# Shaping a nanobody against an S1 domain

The target is the S1 motif domain of polyribonucleotide nucleotidyltransferase, an RNA-degrading enzyme, from Anaplasma phagocytophilum. The site spans several strands and the helices and loops beside them, mixing charged and hydrophobic side chains.

Target sequence: GKIYSGEVCELAKYGAFVTFLGARKGLVHISEIRNEHINAVADVLAVGDKVKVLVIDMDKDHIQLSMR

Starting nanobody: ELQLVESGGGLVQAGGSLTVSCAASGFISSMQSLGWSRQAPGKERELVAAITKRGFTIYADTVKGRFTISRDNAKNTLYLQMNSLKPEDTAMYYCAAEREIVLSFNVDDYEYWGQGTQVTVSG

The predicted pose of the binder on its target:
Amino acid sequence: GKIYSGEVCELAKYGAFVTFLGARKGLVHISEIRNEHINAVADVLAVGDKVKVLVIDMDKDHIQLSMR
Amino acid sequence: ELQLVESGGGLVQAGGSLTVSCAASGFISSMQSLGWSRQAPGKERELVAAITKRGFTIYADTVKGRFTISRDNAKNTLYLQMNSLKPEDTAMYYCAAEREIVLSFNVDDYEYWGQGTQVTVSG
Repeated sequence: GKIYSGEVCELAKYGAFVTFLGARKGLVHISEIRNEHINAVADVLAVGDKVKVLVIDMDKDHIQLSMR
Repeated sequence: ELQLVESGGGLVQAGGSLTVSCAASGFISSMQSLGWSRQAPGKERELVAAITKRGFTIYADTVKGRFTISRDNAKNTLYLQMNSLKPEDTAMYYCAAEREIVLSFNVDDYEYWGQGTQVTVSG
């Protein structure tokens, strides 16, 4: 539930991987980038971009993030 | 320290056009998002347009097709071109900046604000 500062470290067709809290890494799915439709992740984000992310789900292996 | 100063407001007839500008006195290149909000009398401040460092733009539905946000990094300046102005566009217009990418219309996501420039549209 807390908002964190992060940095985009990798792009995929289905979303953006974001590092936050030092070494933590999570995925912002393309549907979680904004409320409205986007055609491609790369139209909106690039590696190195500073972003605000909310943790919406996590387990030992996967962290799901939102920018909505 | 980033400081933002708006200019270019004034009185314009309905259907007319006006450009407002925002000059920055700091490191605009470190800002990931820039935006324009407005506040009409008796209403809350609302974001009307924003642009990211990468050039991605968003517009509120009430201004789409009429307003264009742009920036000139060399001049450290943000612009809002307003066309087909309506009396309901009358408001104080504020420039905003944020160090992180903002893709929402939430004014609370922006850290830096100017003092505003008044746009008045008479019908």

Residues are numbered sequentially along each chain, not by an antibody scheme. Every structure here, and every verdict on whether a change strengthens, weakens or preserves binding, is computed rather than measured.

At the start, the binder's CDR3 loop lies along the target strand from D49 to K52, while CDR2 meets target R34, V44, A46 and D49. Each round alters the current lead, the best design so far, and is compared with it.

## CDR2 and the flank of CDR3

True or false: with R54D and F56I, the binder holds the target less tightly than the starting design does? True, predicted binding is far weaker, and neither change is kept. Binder R54 forms a salt bridge with target D49, and binder F56 rests against target R34 and V44. An aspartate might repel D49, and isoleucine lacks the broad ring, but the variant cannot be placed reliably and the two effects cannot be separated.

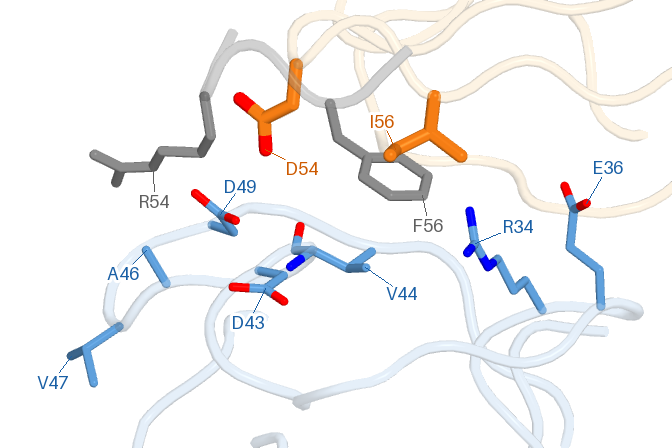
R54D and F56I near target R34, V44 and D49, with old side chains in gray, new ones in orange and target residues in blue. Only one of the repeated predictions is pictured each time, with dashes for its possible hydrogen bonds; the text goes by what most predictions agree on, which may be fewer bonds.

Is D109A likely to gain or lose affinity? It is predicted to gain, and becomes the current lead. The binder's backbone hydrogen bond from this position to target K52 goes, and alanine only grazes target I3 and K52. Elsewhere some packing is lost, but binder R54 now hydrogen-bonds to the backbone of target V44, and the backbone of binder T57 to target R34. A small neutral residue may let the whole binder settle differently.

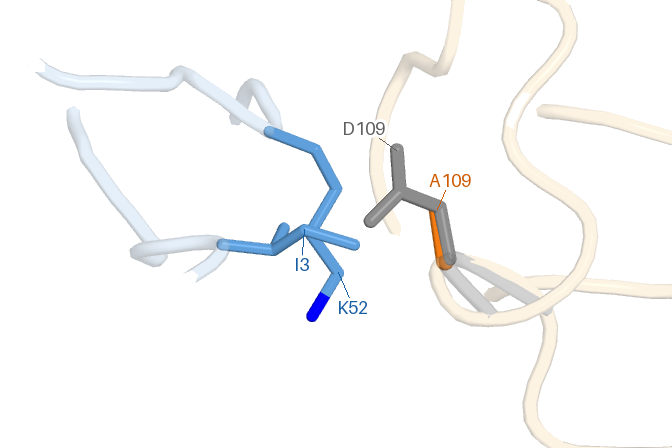
D109A beside target I3 and K52, with the old binder laid onto the new pose.

## CDR3 along the target's strands

Does E100R make this a better binder? No, the prediction is a far worse one. Arginine keeps the glutamate's hydrogen bond to target S5 and even adds one to the backbone of target G6, but the salt bridge to target K52 is gone. Placing a positive charge beside the target's K50 and K52 probably costs more than the new bond repays.

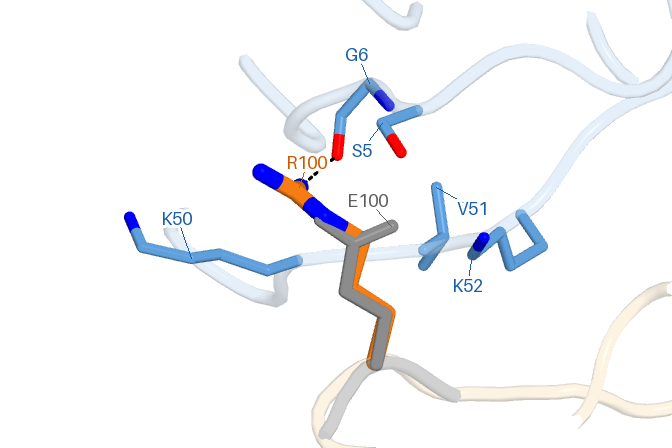
E100R among target S5, G6, K50, V51 and K52.

Would you keep I101V or drop it? Drop it, since modelled binding suffers badly. Valine preserves the backbone hydrogen bonds to target K50 and K52 and still touches target V51, but no longer reaches target D49. Isoleucine's extra carbon apparently supplies packing that backbone pairing cannot replace.

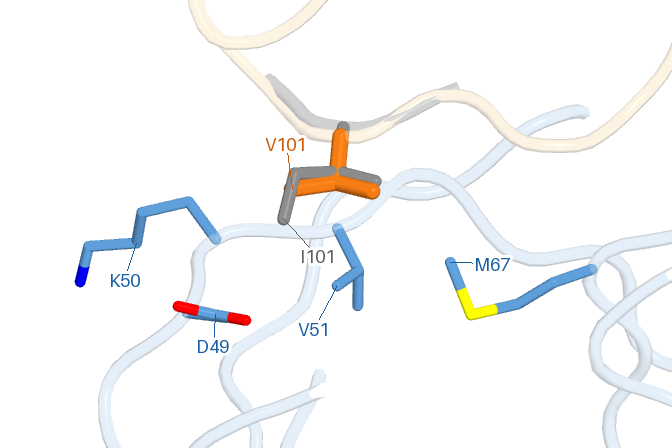
I101V with target D49, K50, V51 and M67.

Will the target be bound less tightly after M31I and S104I? No, more tightly by prediction, and both are carried forward. Binder position 31, in CDR1, has no lasting contact before or after. At binder position 104, serine touches target R68, whereas isoleucine spreads across target I3, K52, V53, L54 and M67, keeping the backbone bond to M67. This largely hydrophobic patch plausibly suits it, although neither change is tested alone. The gain comes despite binder R54 losing its salt bridge.

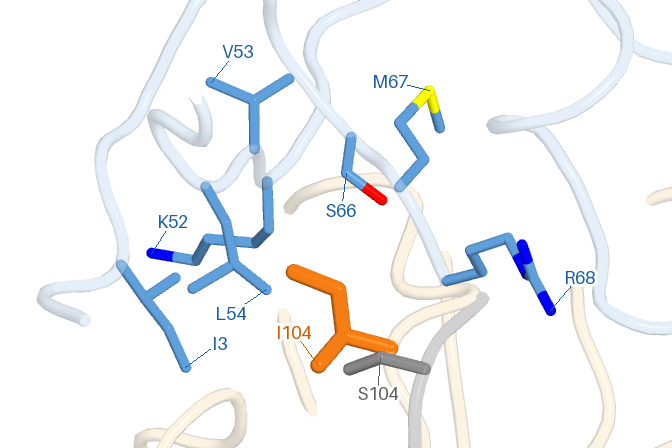
S104I with target I3, K52, V53, L54, M67 and R68.

## Around target R34 and S5

True or false: F56E binds less tightly than the current lead? True, and the predicted loss is large. The new glutamate forms a salt bridge with target R34 and still touches target V44, and binder R54 regains its bridge to target D49. Yet exposed charge pairs must compete with water, and they seem a poor trade for an aromatic ring lying against R34 and V44.

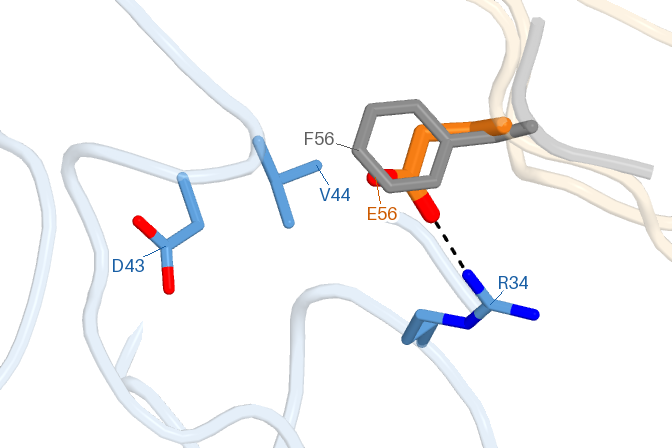
F56E near target R34, D43 and V44.

Should we expect E100Q to gain or lose affinity? Expect it to lose. Glutamine has nearly the shape of glutamate and retains both the packing and the hydrogen bond to target S5. Only the salt bridge to target K52 disappears, which suggests that a negative charge near this lysine matters.

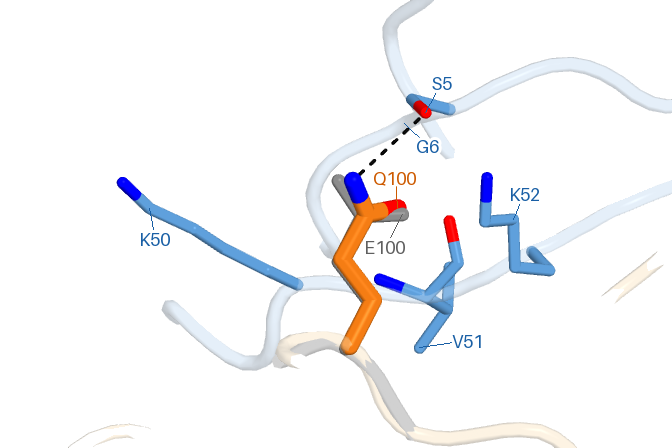
E100Q beside target S5, K50, V51 and K52.

Does T57S improve the binder? No, it is computed to bind less well. This CDR2 residue bonds to target R34 through its backbone, as serine also does, and binder R54 even recovers its salt bridge. The contacts do not explain the loss.

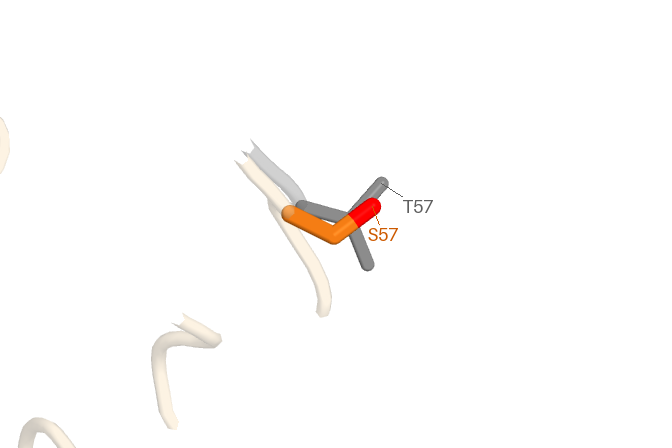
T57S, with no target residue near enough to draw.

Would you keep I101Y? Drop it, because predicted binding falls sharply. Tyrosine reaches target S5 with a hydrogen bond, but gives up the backbone pairing with target K50 and K52. The binder shifts, and its E100 loses its own bond to S5. With valine apparently too short and tyrosine too bulky, this position seems to demand a close fit.

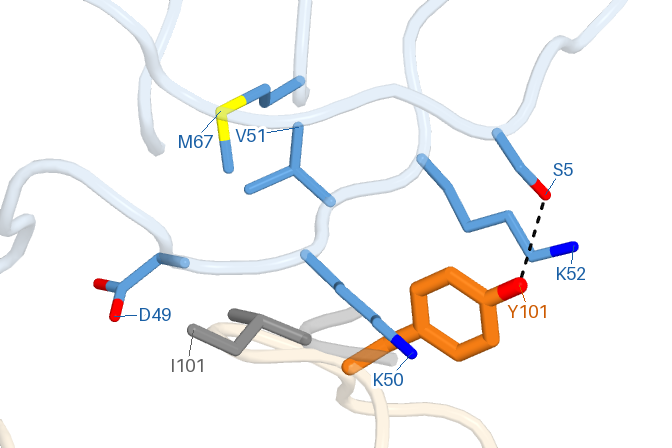
I101Y with target S5, D49, K50, V51 and K52.

## The hydrophobic patch and its neighbours

Will I58W with I104N loosen the hold on the target? Yes, greatly, according to the prediction. Binder position 58, in CDR2, only brushes target R34 with either side chain. Asparagine at 104 loses both the hydrophobic patch and the backbone bond to target M67. A polar amide is plausibly a poor match there, though the tryptophan may share the blame.

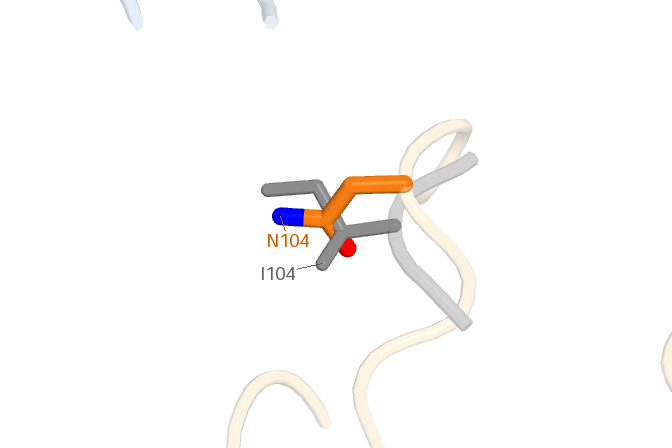
I104N, with the old binder laid onto the new pose and no target residue near enough to draw.

True or false: A109W weakens binding? True, the modelled binding is much weaker. Tryptophan presses against target I3, K52 and L54 and makes a backbone hydrogen bond to K52, where alanine hardly made contact. Meanwhile binder I104 loses target I3, and binder E100 loses its salt bridge. The large ring seems to crowd neighbours that were already using this surface.

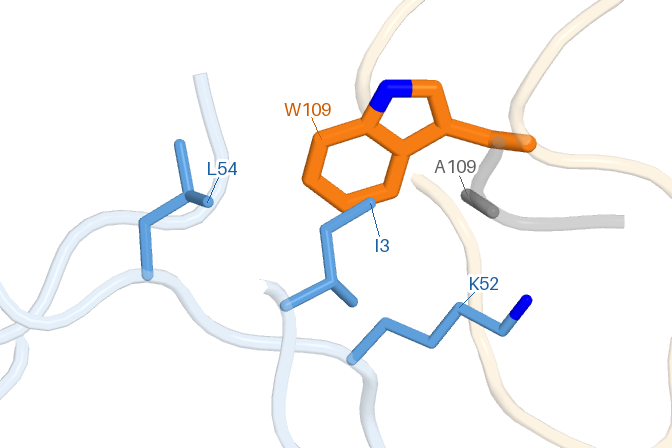
A109W against target I3, K52 and L54.

Are I101R and I104Y together likely to raise or lower affinity? They are predicted to lower it steeply. Both binder isoleucines combine hydrophobic packing with backbone bonds, one beside target V51 and the other beside target M67. Charge at the first or bulk at the second could disrupt that, but without a trustworthy pose this remains conjecture.

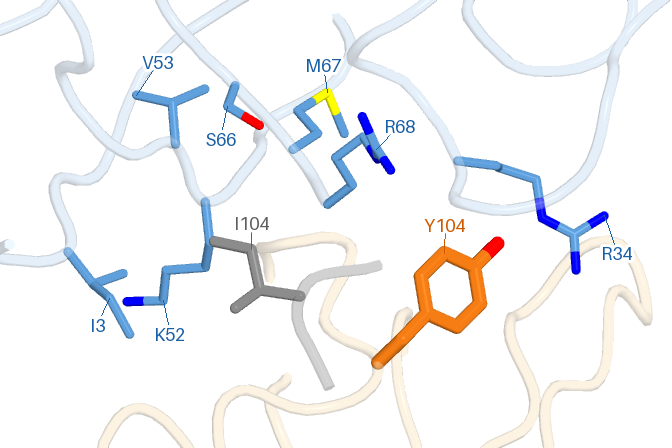
I104Y near target I3, K52, V53 and M67, with the variant laid onto the earlier design's pose.

Does I104D make a better binder? No, a far worse one is predicted. Like asparagine, aspartate makes no lasting contact, giving up the patch and the bond to target M67. This time the change stands alone, so it shows that the lead depends on I104, probably because a nonpolar surface offers a charge nothing in exchange for water.

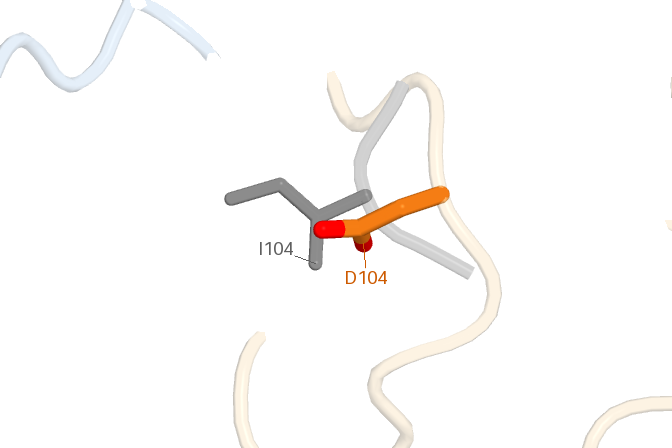
I104D, with the old binder laid onto the new pose and no target residue within drawing range.

Is V102D one to keep or to drop? Drop it, as computed binding suffers heavily. Binder V102 leans on target K52, so an acid might look attractive, but the aspartate never settles against the lysine. Its neighbour I101 also loses contact with target V51. A nearby opposite charge seems of little use without the geometry to pair with it.

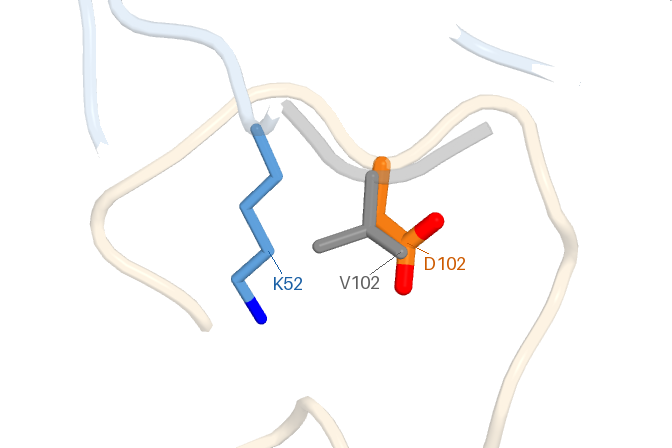
V102D beside target K52.

Will the target be held less tightly after R54K and E98Y? Yes, far less tightly in the prediction. In the current lead, binder R54 skirts target residues A42 to L45, and binder E98 touches target K52. Lysine keeps the charge but offers fewer hydrogen-bonding options, while tyrosine replaces an acid with bulk. No dependable pose emerges, so the cause stays open.

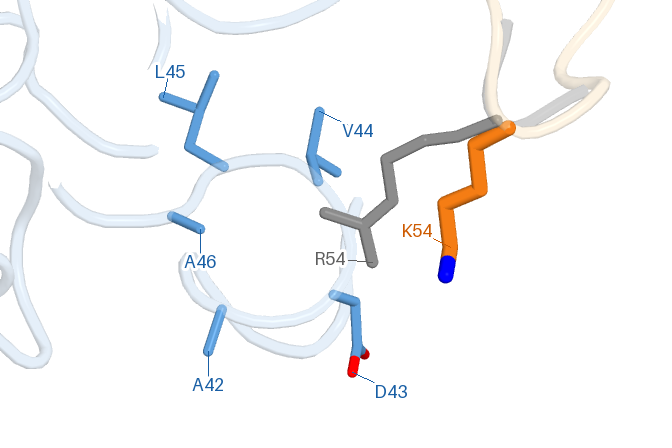
R54K near target A42 to A46, with the variant laid onto the earlier design's pose.

## CDR3 from target I33 to K52

True or false: L103F binds less tightly than the current lead? False, it is predicted to bind more tightly, and it takes over as lead. Leucine touches target I33 and M67, and phenylalanine keeps both while extending to target R34 and V44. The larger ring probably fills space that leucine leaves open.

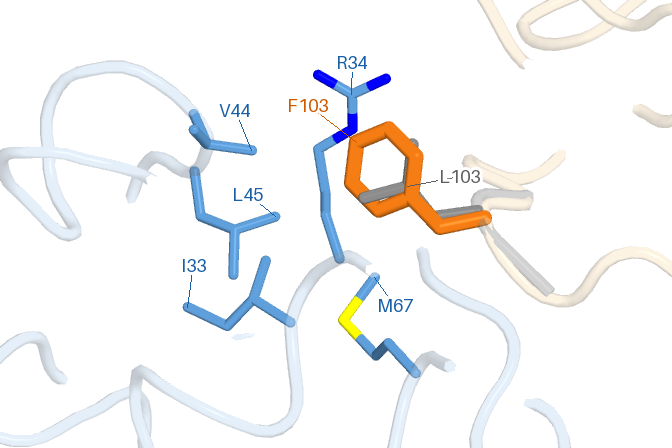
L103F among target I33, R34, V44 and M67.

Would you expect E98D with E100N to gain or lose affinity? A gain is predicted, and both changes join the lead. Binder N100 keeps the hydrogen bond to target S5 but gives up the salt bridge to target K52, which binder D98 now makes instead. The backbone of binder A109 also bonds to K52. Neither change can be credited alone, but the handover may explain why losing the charge is tolerated here and costly in E100Q.

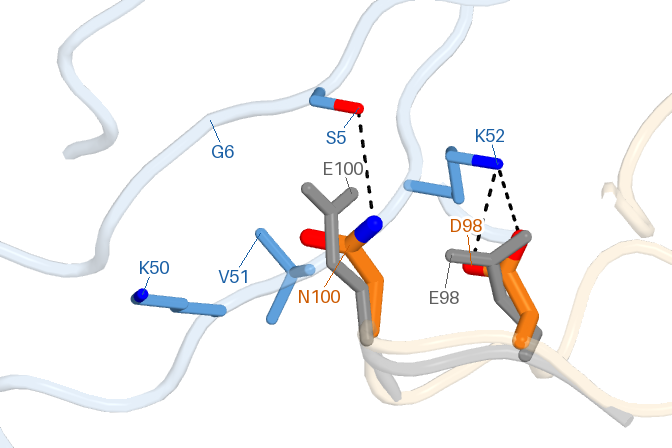
E98D and E100N with target S5, K50, V51 and K52.

Does R99N make the binder any better? No, predicted binding is about the same, so the lead keeps its arginine. Either side chain only skims target K50, and presumably has little to win or lose there.

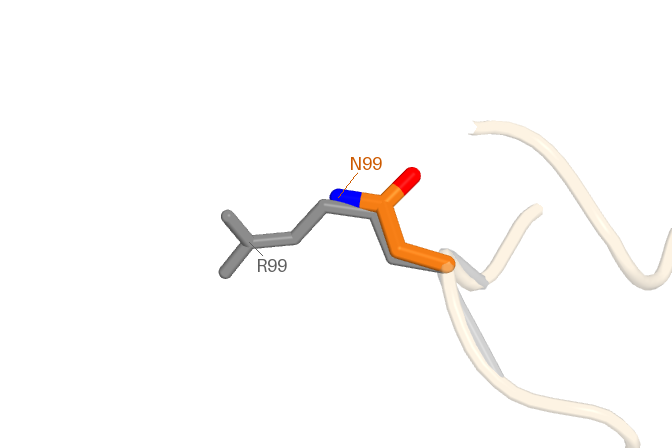
R99N, with no target residue close enough to show.

Would you keep A109D, which restores the starting residue? Drop it, for predicted binding is far weaker. Position 109 loses its backbone bond to target K52, the binder shifts, and its D98 salt bridge and its R54 and T57 hydrogen bonds all go. Some new packing appears but evidently does not compensate. As in the earlier rounds at this position, small and neutral seems to fit best.

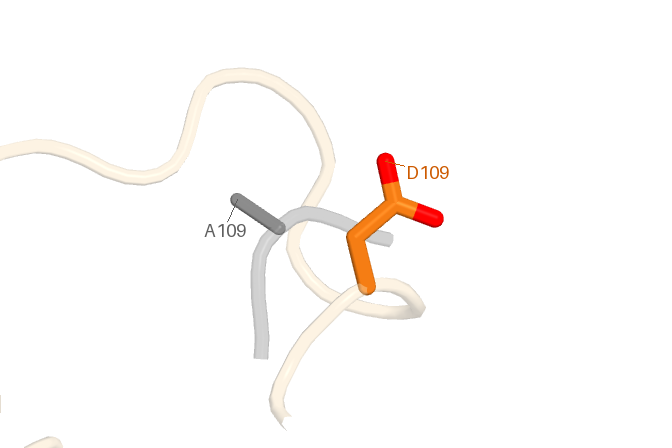
A109D, with the old binder laid onto the new pose and no target residue close enough to show.

## What this target wants

The best design carries M31I, E98D, E100N, L103F, S104I and D109A. It is predicted to bind far better than the start, and its interface is modelled with confidence.

Final sequence: ELQLVESGGGLVQAGGSLTVSCAASGFISSIQSLGWSRQAPGKERELVAAITKRGFTIYADTVKGRFTISRDNAKNTLYLQMNSLKPEDTAMYYCAADRNIVFIFNVDAYEYWGQGTQVTVSG

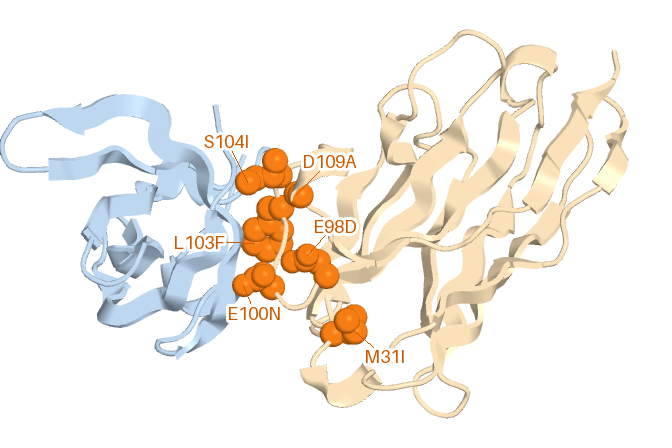
The whole final complex, with the target in pale blue, the binder in pale orange and side chains that differ from the start as orange spheres.

The predictions favor a hydrophobic CDR3 stretch that also pairs with the target's backbone. Isoleucine at binder position 101 fits along target D49 to K52, valine at 102 leans on K52, phenylalanine at 103 spans target I33, R34, V44 and M67, and isoleucine at 104 covers the patch around target V53, L54 and M67.

Around that core, they favor a well-placed acid for target K52, supplied by binder D98, a hydrogen-bond partner for target S5, supplied by binder N100, and a small neutral residue at binder position 109. In CDR2 they favor the aromatic F56 and threonine at 57, with R54 bonding to target V44 and D49, though R54 is never changed alone.

They argue against resizing binder position 101, a positive charge at 100, polar residues at 104, bulk at 109, and acids at 56, 102 or 109. On this surface, a new salt bridge or hydrogen bond is not expected to pay if it costs close packing or backbone pairing.